User: The target is a reductase from Lentilactobacillus senioris, possibly just one domain of it.

Target sequence: MLYQYRKDYEKVTMGLLSLIDSLDNMDLVEQQLNWYVENDDHHLWLYRDPNNNWTGLVGTEERQGQLLIHQIICTPGEHKQNTYNQMLNELNEAYPKLKIVASLANRRICLEWENQLRE

Starting nanobody, numbered sequentially along the chain: QVQLQESGGGLVQAGGSLRLSCAGSGRTSSIDYVAWFRQAPGKEREFVSSIKLDDGSTVYRDSVKGRFTIARDNAANAVYLQMNSLKPEDTAVYYCAAESFRFMKEYWGQGTQVTVSS

Predicted structure:
């Protein structure tokens, strides 16, 4: 289930963002978090799995009728695409008037999700 | 700032091979992901192949699997696309694109023409 970022989620959010290898210190992780928090067109969502573990994060930007996925992250494990699909389903329901589009690196994740919608 | 320059395009007969290179300049140490796209006249730009620079993992469009290979050049700041068994439907302008996850920025090259004659 997706939860919109709140200040009390800061510690777990910084933990999930640190899974991005190029954010290799906590100052860089904090800069990334601030980018989402400091603009109303930027959104940060945390995913809680059925076992009540924080296992995912999706970061987005609203652009002219689009919701751009900048980051979609899940903790290491099997069947990561299932977790991505659940996050994208809920995000799509939360923003029914915006078209979800992906950054370059997340394009395949979003394409596989879109293909499952057709099935 | 990151600047990308493609090279290695040209005219080749069907069944031939070409190697495209994407050379980066500027703050390339922030680049996490490199991809090749292509666009034929009157068609939308389509994904061809990608590589993540942290672990070397690769992705290919199904129609090029087994024929195309993306890899990092160990001479630094370059990624190449080896294109074998070329077909006329591979004719397009090929673009290199790069992404910095940290800066949330995409960079695009100007493109290089690949023409495969039947």
């Amino acid at each position: 289930m997706l939860y919109q970022y709140r200040k009390d989620y800061e510690k777990v959010t910084m933990g999930l963002l640190s899974l991005i290898d190029s954010l290799d210190n906590m100052d860089l992780v904090e800069q990334q978090l601030n980018w989402y928090v400091e603009n109303d067109d930027h959104h940060l969502w945390l995913y809680r799995d059925p076992n009540n573990n924080w296992t995912g994060l999706v970061g987005t930007e609203e652009r002219q009728g689009q919701l751009l996925i900048h980051q979609i992250i899940c903790t290491p494990g099997e069947h990561k695409q299932n977790t991505y699909n659940q996050m994208l389903n809920e995000l799509n329901e939360a923003y029914p008037k915006l078209k979800i589009v992906a950054s370059l690196a997340n394009r395949r994740i979003c394409l596989e999700w879109e293909n499952q919608l057709r099935e | 700032q990151v600047q990308l320059q493609e090279s290695g395009g040209g005219l080749v007969q069907a069944g031939g091979s070409l190697r495209l290179s994407c050379a980066g300049s500027g703050r390339t140490s922030s680049i996490d992901y490199v991809a090749w796209f292509r666009q034929a006249p009157g068609k939308e730009r389509e994904f061809v192949s990608s590589i993540k620079l942290d672990d070397g993992s690769t992705v290919y469009r199904d129609s090029v699997k087994g024929r195309f290979t993306i890899a990092r050049d160990n001479a630094a700041n370059a990624v190449y696309l080896q294109m074998n068994s070329l077909k006329p439907e591979d004719t397009a302008v090929y673009y290199c694109a790069a992404e910095s996850f940290r800066f949330m920025k995409e960079y695009w090259g100007q493109g290089t023409q690949v023409t495969v004659s039947s």

Model: Every structure and outcome here comes from computational prediction, and nothing has been measured in a lab.

User: The first mutant combines Tyr33Arg in the binder's CDR1 with Glu99Tyr in CDR3. Tyr33 rests against the target's Leu104 and Ala105, while Glu99 touches Leu104 and hydrogen-bonds to Ser103 and the backbone of Leu104 and Ala105. What happens?

Model: The pair is predicted to weaken binding, so the starting design remains the parent. The mutant has no reliable placement on the target. Putting charge beside a nonpolar patch and removing a hydrogen-bonding carboxylate could each be responsible.

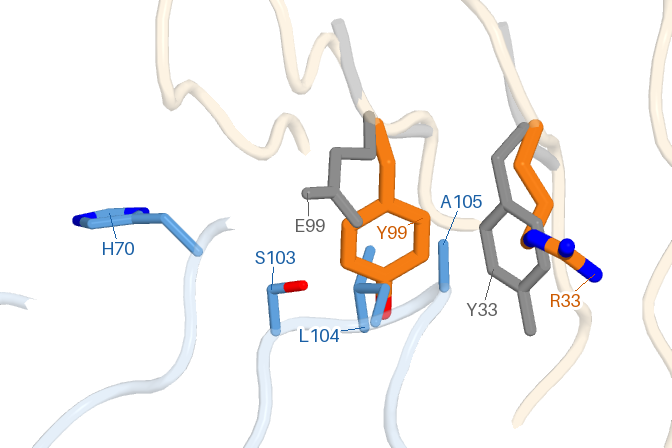
Glu99Tyr and Tyr33Arg near target Ser103, Leu104 and Ala105, with old side chains gray, new ones orange and target residues blue. The close-ups each come from a single predicted structure, whose polar contacts are dashed; the text counts only contacts that most of the models share.

User: What about Ser57Arg, Glu99Trp and Met104Leu? Ser57 in CDR2 has no steady contact, Glu99 holds its hydrogen bonds, and the binder's Met104 in CDR3 lies against target Trp35 and His70.

Model: These are expected to hurt, and the parent stays. No clear binding mode emerges. Tryptophan cannot accept hydrogen bonds as glutamate does, though the other edits may share the blame.

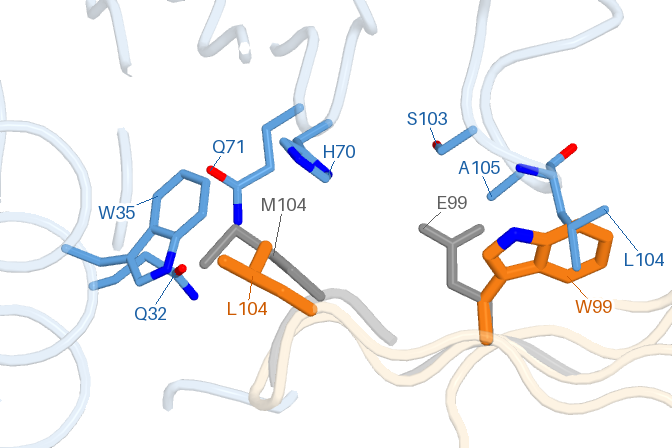
Glu99Trp and Met104Leu with target Trp35, His70, Ser103 and Leu104.

User: And Tyr33Trp alone, changing the ring that meets target Leu104 and Ala105?

Model: It is predicted to destabilize the complex and is dropped. The docking becomes uncertain, perhaps because the larger double ring does not fit the space tyrosine occupies.

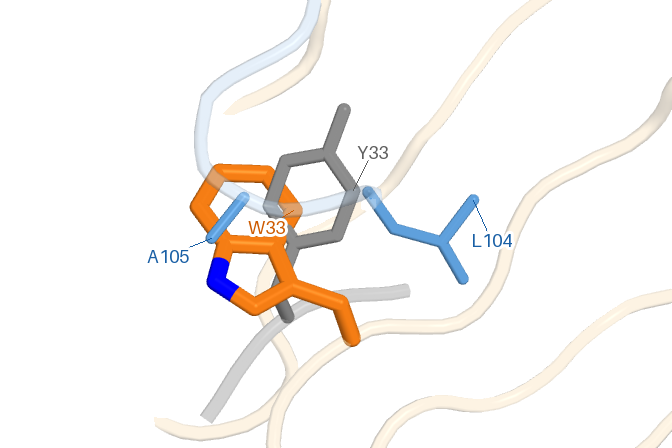
Tyr33Trp beside target Leu104 and Ala105.

User: Phe101Gly removes a CDR3 ring that touches target Ile20 and Ala105. How does that fare?

Model: It is predicted to strengthen binding, and this mutant becomes the parent. Gly101 makes no lasting contact, but the nanobody shifts. Its framework Phe47 meets target Leu104 and Arg107, and its Glu44 forms a salt bridge with target Lys99. Binder Asp32 loses a hydrogen bond to target Ser22, while binder Asp54 leaves the like-charged target Asp21. The gain probably comes from this new seating.

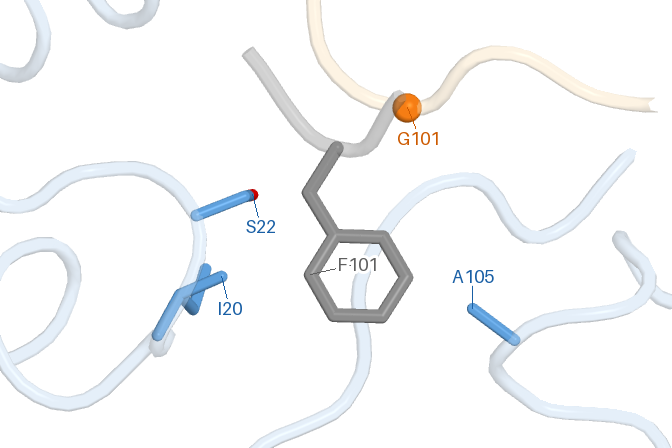
Phe101Gly with target Ile20, Ser22 and Ala105.

User: Next come Tyr33Arg, Thr58Arg and Glu99Asp. Tyr33 and Glu99 still engage target Leu104 and Ala105, and Thr58 in CDR2 hydrogen-bonds through its backbone to target Arg108.

Model: A large weakening of binding is predicted, with no dependable pose, so none is kept. Aspartate preserves the charge but may not reach the target's backbone, and the new arginines could be repelled by target Arg107 and Arg108.

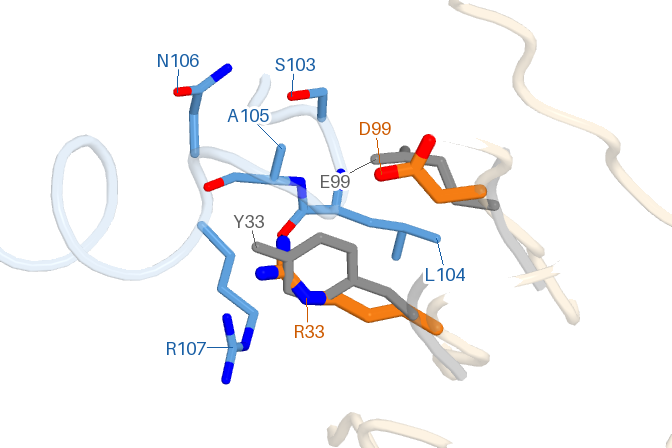
Glu99Asp and Tyr33Arg near target Ser103, Leu104, Ala105 and Arg107.

User: What do Phe103Glu and Met104Phe do in CDR3? The binder's Phe103 has no stable partner, and its Met104 now touches target Gln32, Trp35 and His70.

Model: Together they are predicted to stabilize the complex, and both enter the parent. Phe104 keeps those neighbors and adds target Gln71, while Glu103 stays out of contact. A flat ring plausibly suits the tryptophan and histidine there, but neither edit appears alone, so the credit cannot be divided.

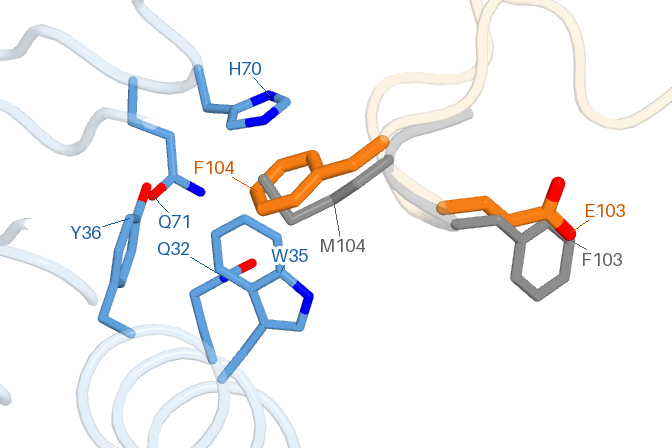
Met104Phe and Phe103Glu with target Gln32, Trp35, His70 and Gln71.

User: Consider Val59Asp with Glu99Val. Val59 in CDR2 leans against target Arg108, and Glu99 bonds to the backbone of target Leu104 and Ala105.

Model: This mutant is expected to hurt badly and is set aside. Its position on the target is unresolved. Although aspartate might pair with arginine, it gives up valine's nonpolar surface, and Val99 has no side-chain atoms that can hydrogen-bond.

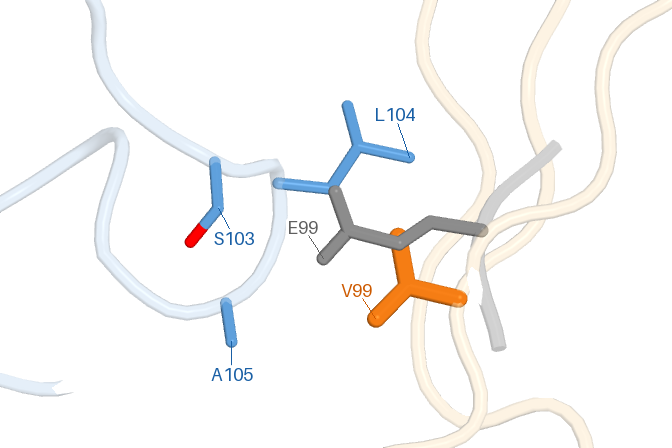
Glu99Val beside target Ser103, Leu104 and Ala105.

User: How about Asp54Tyr by itself? In this parent, Asp54 in CDR2 has no regular contact with the target.

Model: It is predicted to weaken binding sharply, so the parent is unchanged. Tyr54 settles against target Asp21 and the pose moves. Binder Asp32 regains target Ser22 and binder Ala97 meets target Leu104, but binder Phe47 loses target Leu104, Arg107 and Leu111. Those framework contacts may be worth more than their replacements in this background.

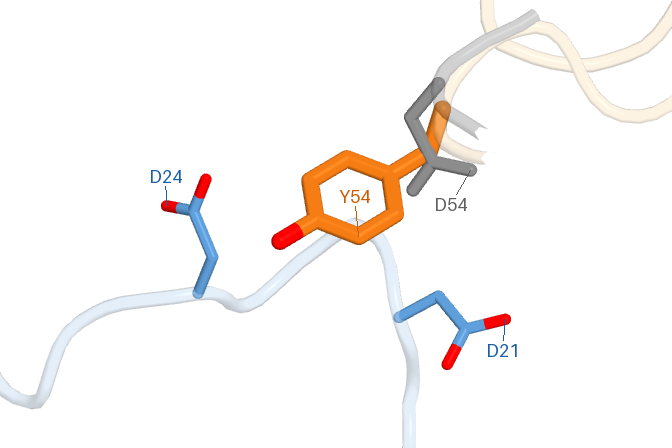
Asp54Tyr near target Asp21 and Asp24.

User: Suppose the edits are Tyr33Asn, Thr58Leu and Phe104Ser. The old residues contact, respectively, the target's Leu104 and Ala105, its Arg108, and its patch around Trp35 and His70.

Model: The complex is predicted to be greatly destabilized, and the mutant is discarded. No trustworthy arrangement is found. Two aromatic rings give way to small polar groups, which probably leaves both patches poorly covered.

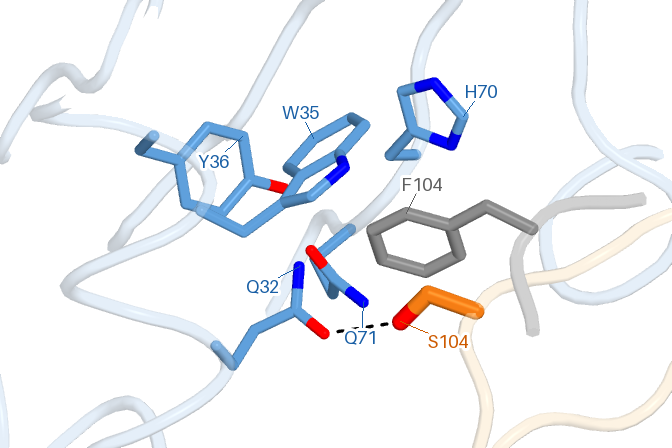
Phe104Ser with target Gln32, Trp35, His70 and Gln71.

User: And Tyr33Glu, Arg102Lys and Phe104Tyr? Tyr33 covers target Leu104, Arg102 in CDR3 only grazes target Ser22, and Phe104 sits by target Trp35 and His70.

Model: They are expected to hurt severely, leaving the parent in place and the mutant without a settled pose. Placing a charge against leucine is the most drastic change, so this says little about the two conservative edits.

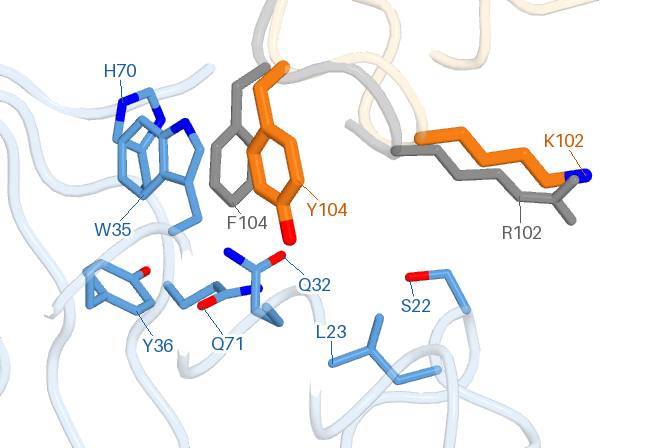
Phe104Tyr and Arg102Lys with target Ser22, Trp35 and His70.

User: What if Tyr33Arg is paired with Glu99Leu? Both old side chains meet the target at Leu104 and Ala105.

Model: Binding is predicted to weaken greatly, and neither edit is retained. The nanobody cannot be placed with confidence. Leucine could offer nonpolar contact, but it cannot replace glutamate's hydrogen bonds, and arginine may be a poor substitute for the ring.

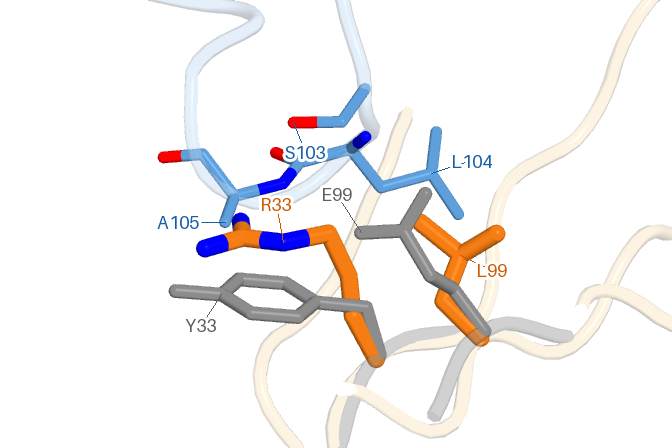
Glu99Leu and Tyr33Arg beside target Ser103, Leu104 and Ala105.

User: Another mutant has Tyr33Phe, Phe104Ser and Glu106Trp. Tyr33 touches target Leu104 and Ala105, Phe104 adjoins target Trp35, and Glu106 in CDR3 forms a salt bridge with target Arg63.

Model: This combination is predicted to destabilize the complex heavily, so it goes no further. Its binding mode is undefined. Losing the ring at binder position 104 or the salt bridge seems costlier than losing a hydroxyl.

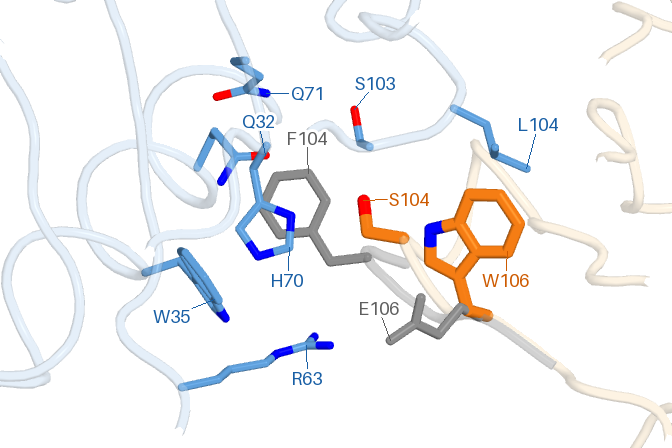
Phe104Ser and Glu106Trp with target Trp35, Arg63 and His70.

User: What does Ala35Trp do? This small CDR1 residue touches target Leu104.

Model: It is expected to hurt a great deal, and alanine stays. No convincing pose remains. Tryptophan probably crowds the space that the target's leucine needs.

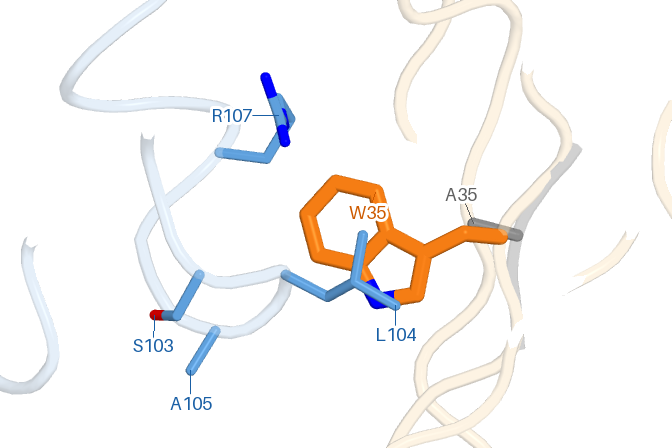
Ala35Trp near target Ser103, Leu104, Ala105 and Arg107.

User: And Tyr33Phe on its own, at the contact with target Leu104 and Ala105?

Model: Predicted binding is essentially unchanged, and the parent keeps tyrosine. Phe33 touches the same two residues, suggesting that the ring does the work and the hydroxyl is dispensable.

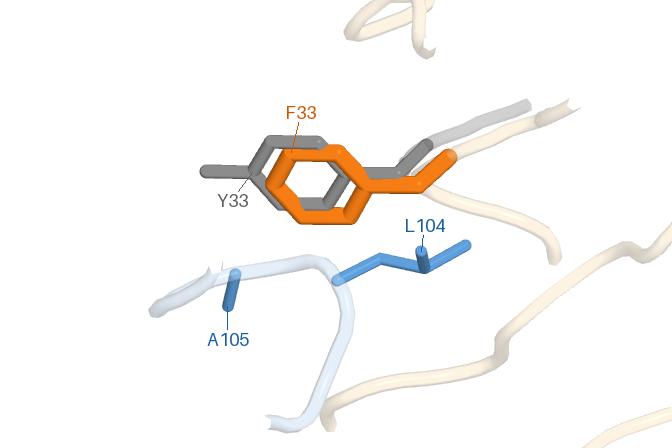
Tyr33Phe against target Leu104 and Ala105.

User: How do Tyr33Leu, Ala35Ser and Glu106Gln fare? Tyr33 and Ala35 both touch target Leu104, and Glu106 pairs with target Arg63.

Model: The prediction is a marked weakening of binding, so all are dropped. The mutant has no well-defined placement. Each edit is modest, but together they remove a ring, add polarity beside the leucine and neutralize a salt bridge, and any of these could matter.

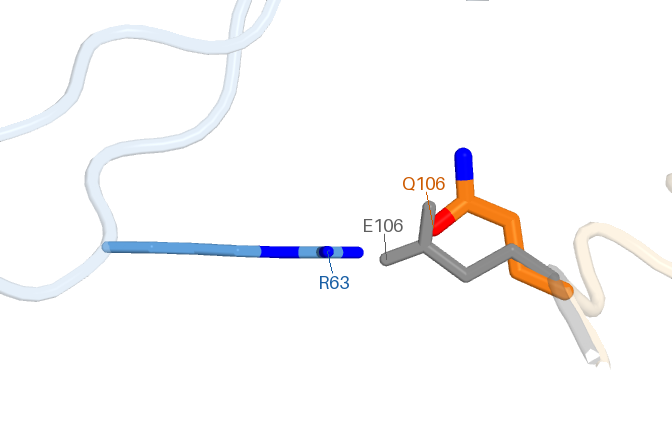
Glu106Gln with target Arg63.

User: Take Ala97Trp with Phe104Met. Ala97 in CDR3 has no consistent contact here, while Phe104 meets target Gln32, Trp35, His70 and Gln71.

Model: These are expected to hurt substantially, and the parent stands. The docking is again unreliable. Methionine served at binder position 104 in earlier designs, so suspicion falls mainly on tryptophan's bulk at 97, which lies next to target Leu104 in some poses.

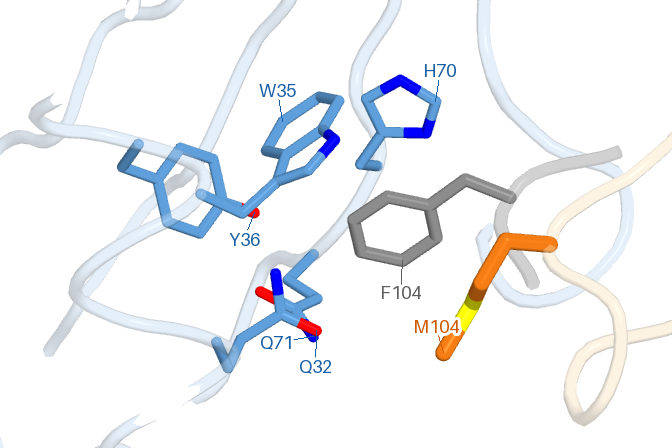
Phe104Met with target Gln32, Trp35, His70 and Gln71.

User: What about Gly101Phe, restoring the original residue where glycine holds no contact?

Model: It is predicted to make little difference to binding, so Gly101 stays. Phe101 touches target Ile20 and Ala105 again, and the pose shifts. Binder Asp32 recovers target Ser22, but binder Asp54 returns beside target Asp21, binder Ala35 and Phe47 leave target Leu104, and Phe47 also loses target Arg107. Gains and losses appear to balance, though the contacts don't explain why glycine was favored earlier.

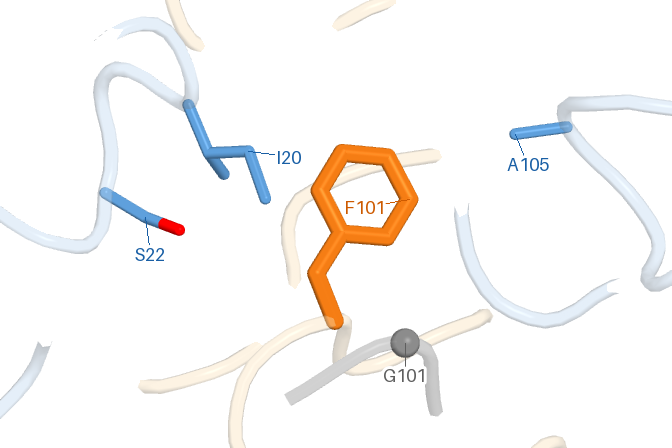
Gly101Phe with target Ile20, Ser22 and Ala105.

User: Now combine Tyr33Phe, Asp54Tyr and Gly101Phe. Tyr33 rests against target Leu104 and Ala105, while Asp54 and Gly101 have no steady partners.

Model: Together they are predicted to strengthen binding greatly, giving a new parent. Phe33 keeps its contacts, Tyr54 lies against target Asp21, and Phe101 meets target Ile20 and Ala105 while its backbone hydrogen-bonds to target Gln32. In the shifted pose, binder Asp32 bonds to target Ser22, binder Ala97 touches target Leu104, and binder Phe47 trades target Leu104, Arg107 and Leu111 for Arg108.

None of these edits helped singly in the previous parent. One reading is that Phe101 supports a pose that brings position 54 close to target Asp21, where tyrosine offers contact without aspartate's repulsion.

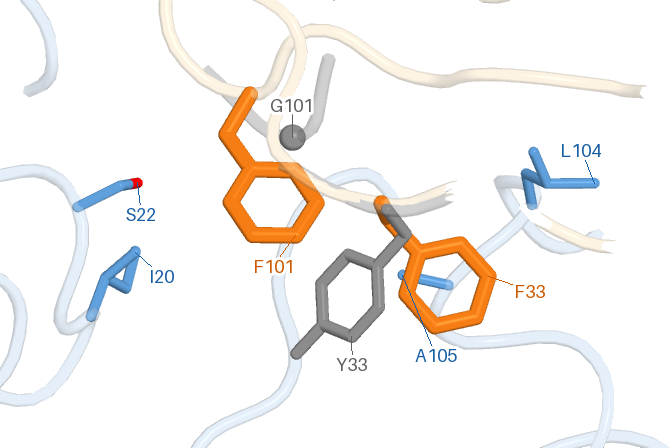
Tyr33Phe and Gly101Phe with target Ile20, Ser22, Leu104 and Ala105.

User: What follows from Phe33Ile, Tyr54Pro and Glu99Arg? Phe33 touches target Leu104 and Ala105, Tyr54 touches target Asp21, and Glu99 hydrogen-bonds to target Ser103 and the adjacent backbone.

Model: They are predicted to destabilize the complex severely and are not kept. No credible pose results. Arginine turns a hydrogen-bond acceptor into a donor, two rings are lost, and proline may distort CDR2, so there are several possible causes.

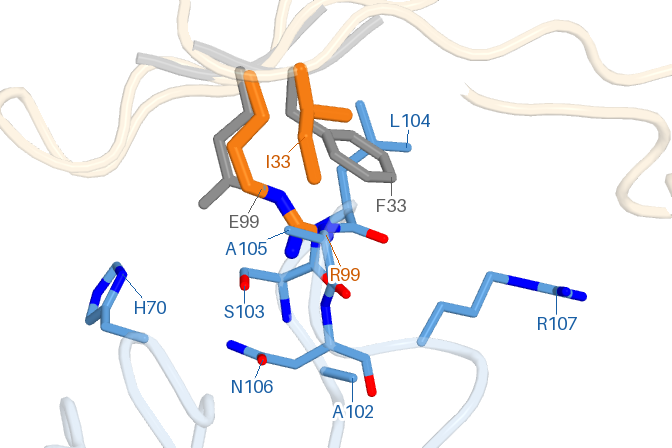
Glu99Arg and Phe33Ile near target Ser103, Leu104, Ala105 and Arg107.

User: Which design is best overall?

Model: It is the parent carrying Tyr33Phe, Asp54Tyr, Phe103Glu and Met104Phe, with the original Phe101 restored. It is predicted to bind far better than the start, although its modelled interface is only moderately confident.

Its sequence: QVQLQESGGGLVQAGGSLRLSCAGSGRTSSIDFVAWFRQAPGKEREFVSSIKLYDGSTVYRDSVKGRFTIARDNAANAVYLQMNSLKPEDTAVYYCAAESFREFKEYWGQGTQVTVSS

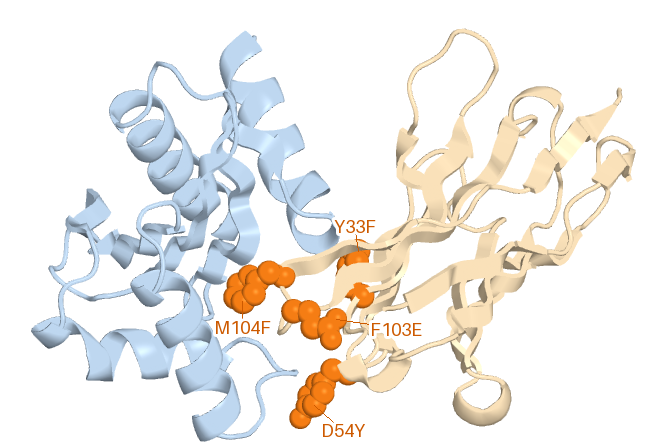
The whole final complex, with the target pale blue, the binder pale orange and side chains that differ from the start as orange spheres.

User: So what does this target want from a binder?

Model: The predictions favor a close fit around target Leu104 and Ala105. That means phenylalanine or tyrosine at binder position 33, framework Phe37 alongside, and small residues at 35 and probably 97. Binder Glu99 supplies hydrogen bonds to target Ser103 and the neighboring backbone. Every mutant replacing it fares worse, though always with other edits present.

Around this center, they favor binder Phe104, introduced together with Glu103, against target Gln32, Trp35, Tyr36 and His70. Binder Phe47 and Val59 cover target Arg108, binder Asp32 bonds to target Ser22, and binder Glu106 bonds to the backbone of target Leu104. Tyrosine at binder position 54 suits target Asp21, but is favored only in the company of Phe33 and Phe101. Binder Asp55 still sits near that same negative charge, and no mutant changes it.

The predictions argue against tryptophan at binder position 33 or 35 and, less directly, against charged or non-aromatic residues at 33, serine at 104 and giving up the carboxylate at 99 or 106. Because this nanobody can seat itself in more than one way, an edit that is expected to hurt in one parent may be worth revisiting in another.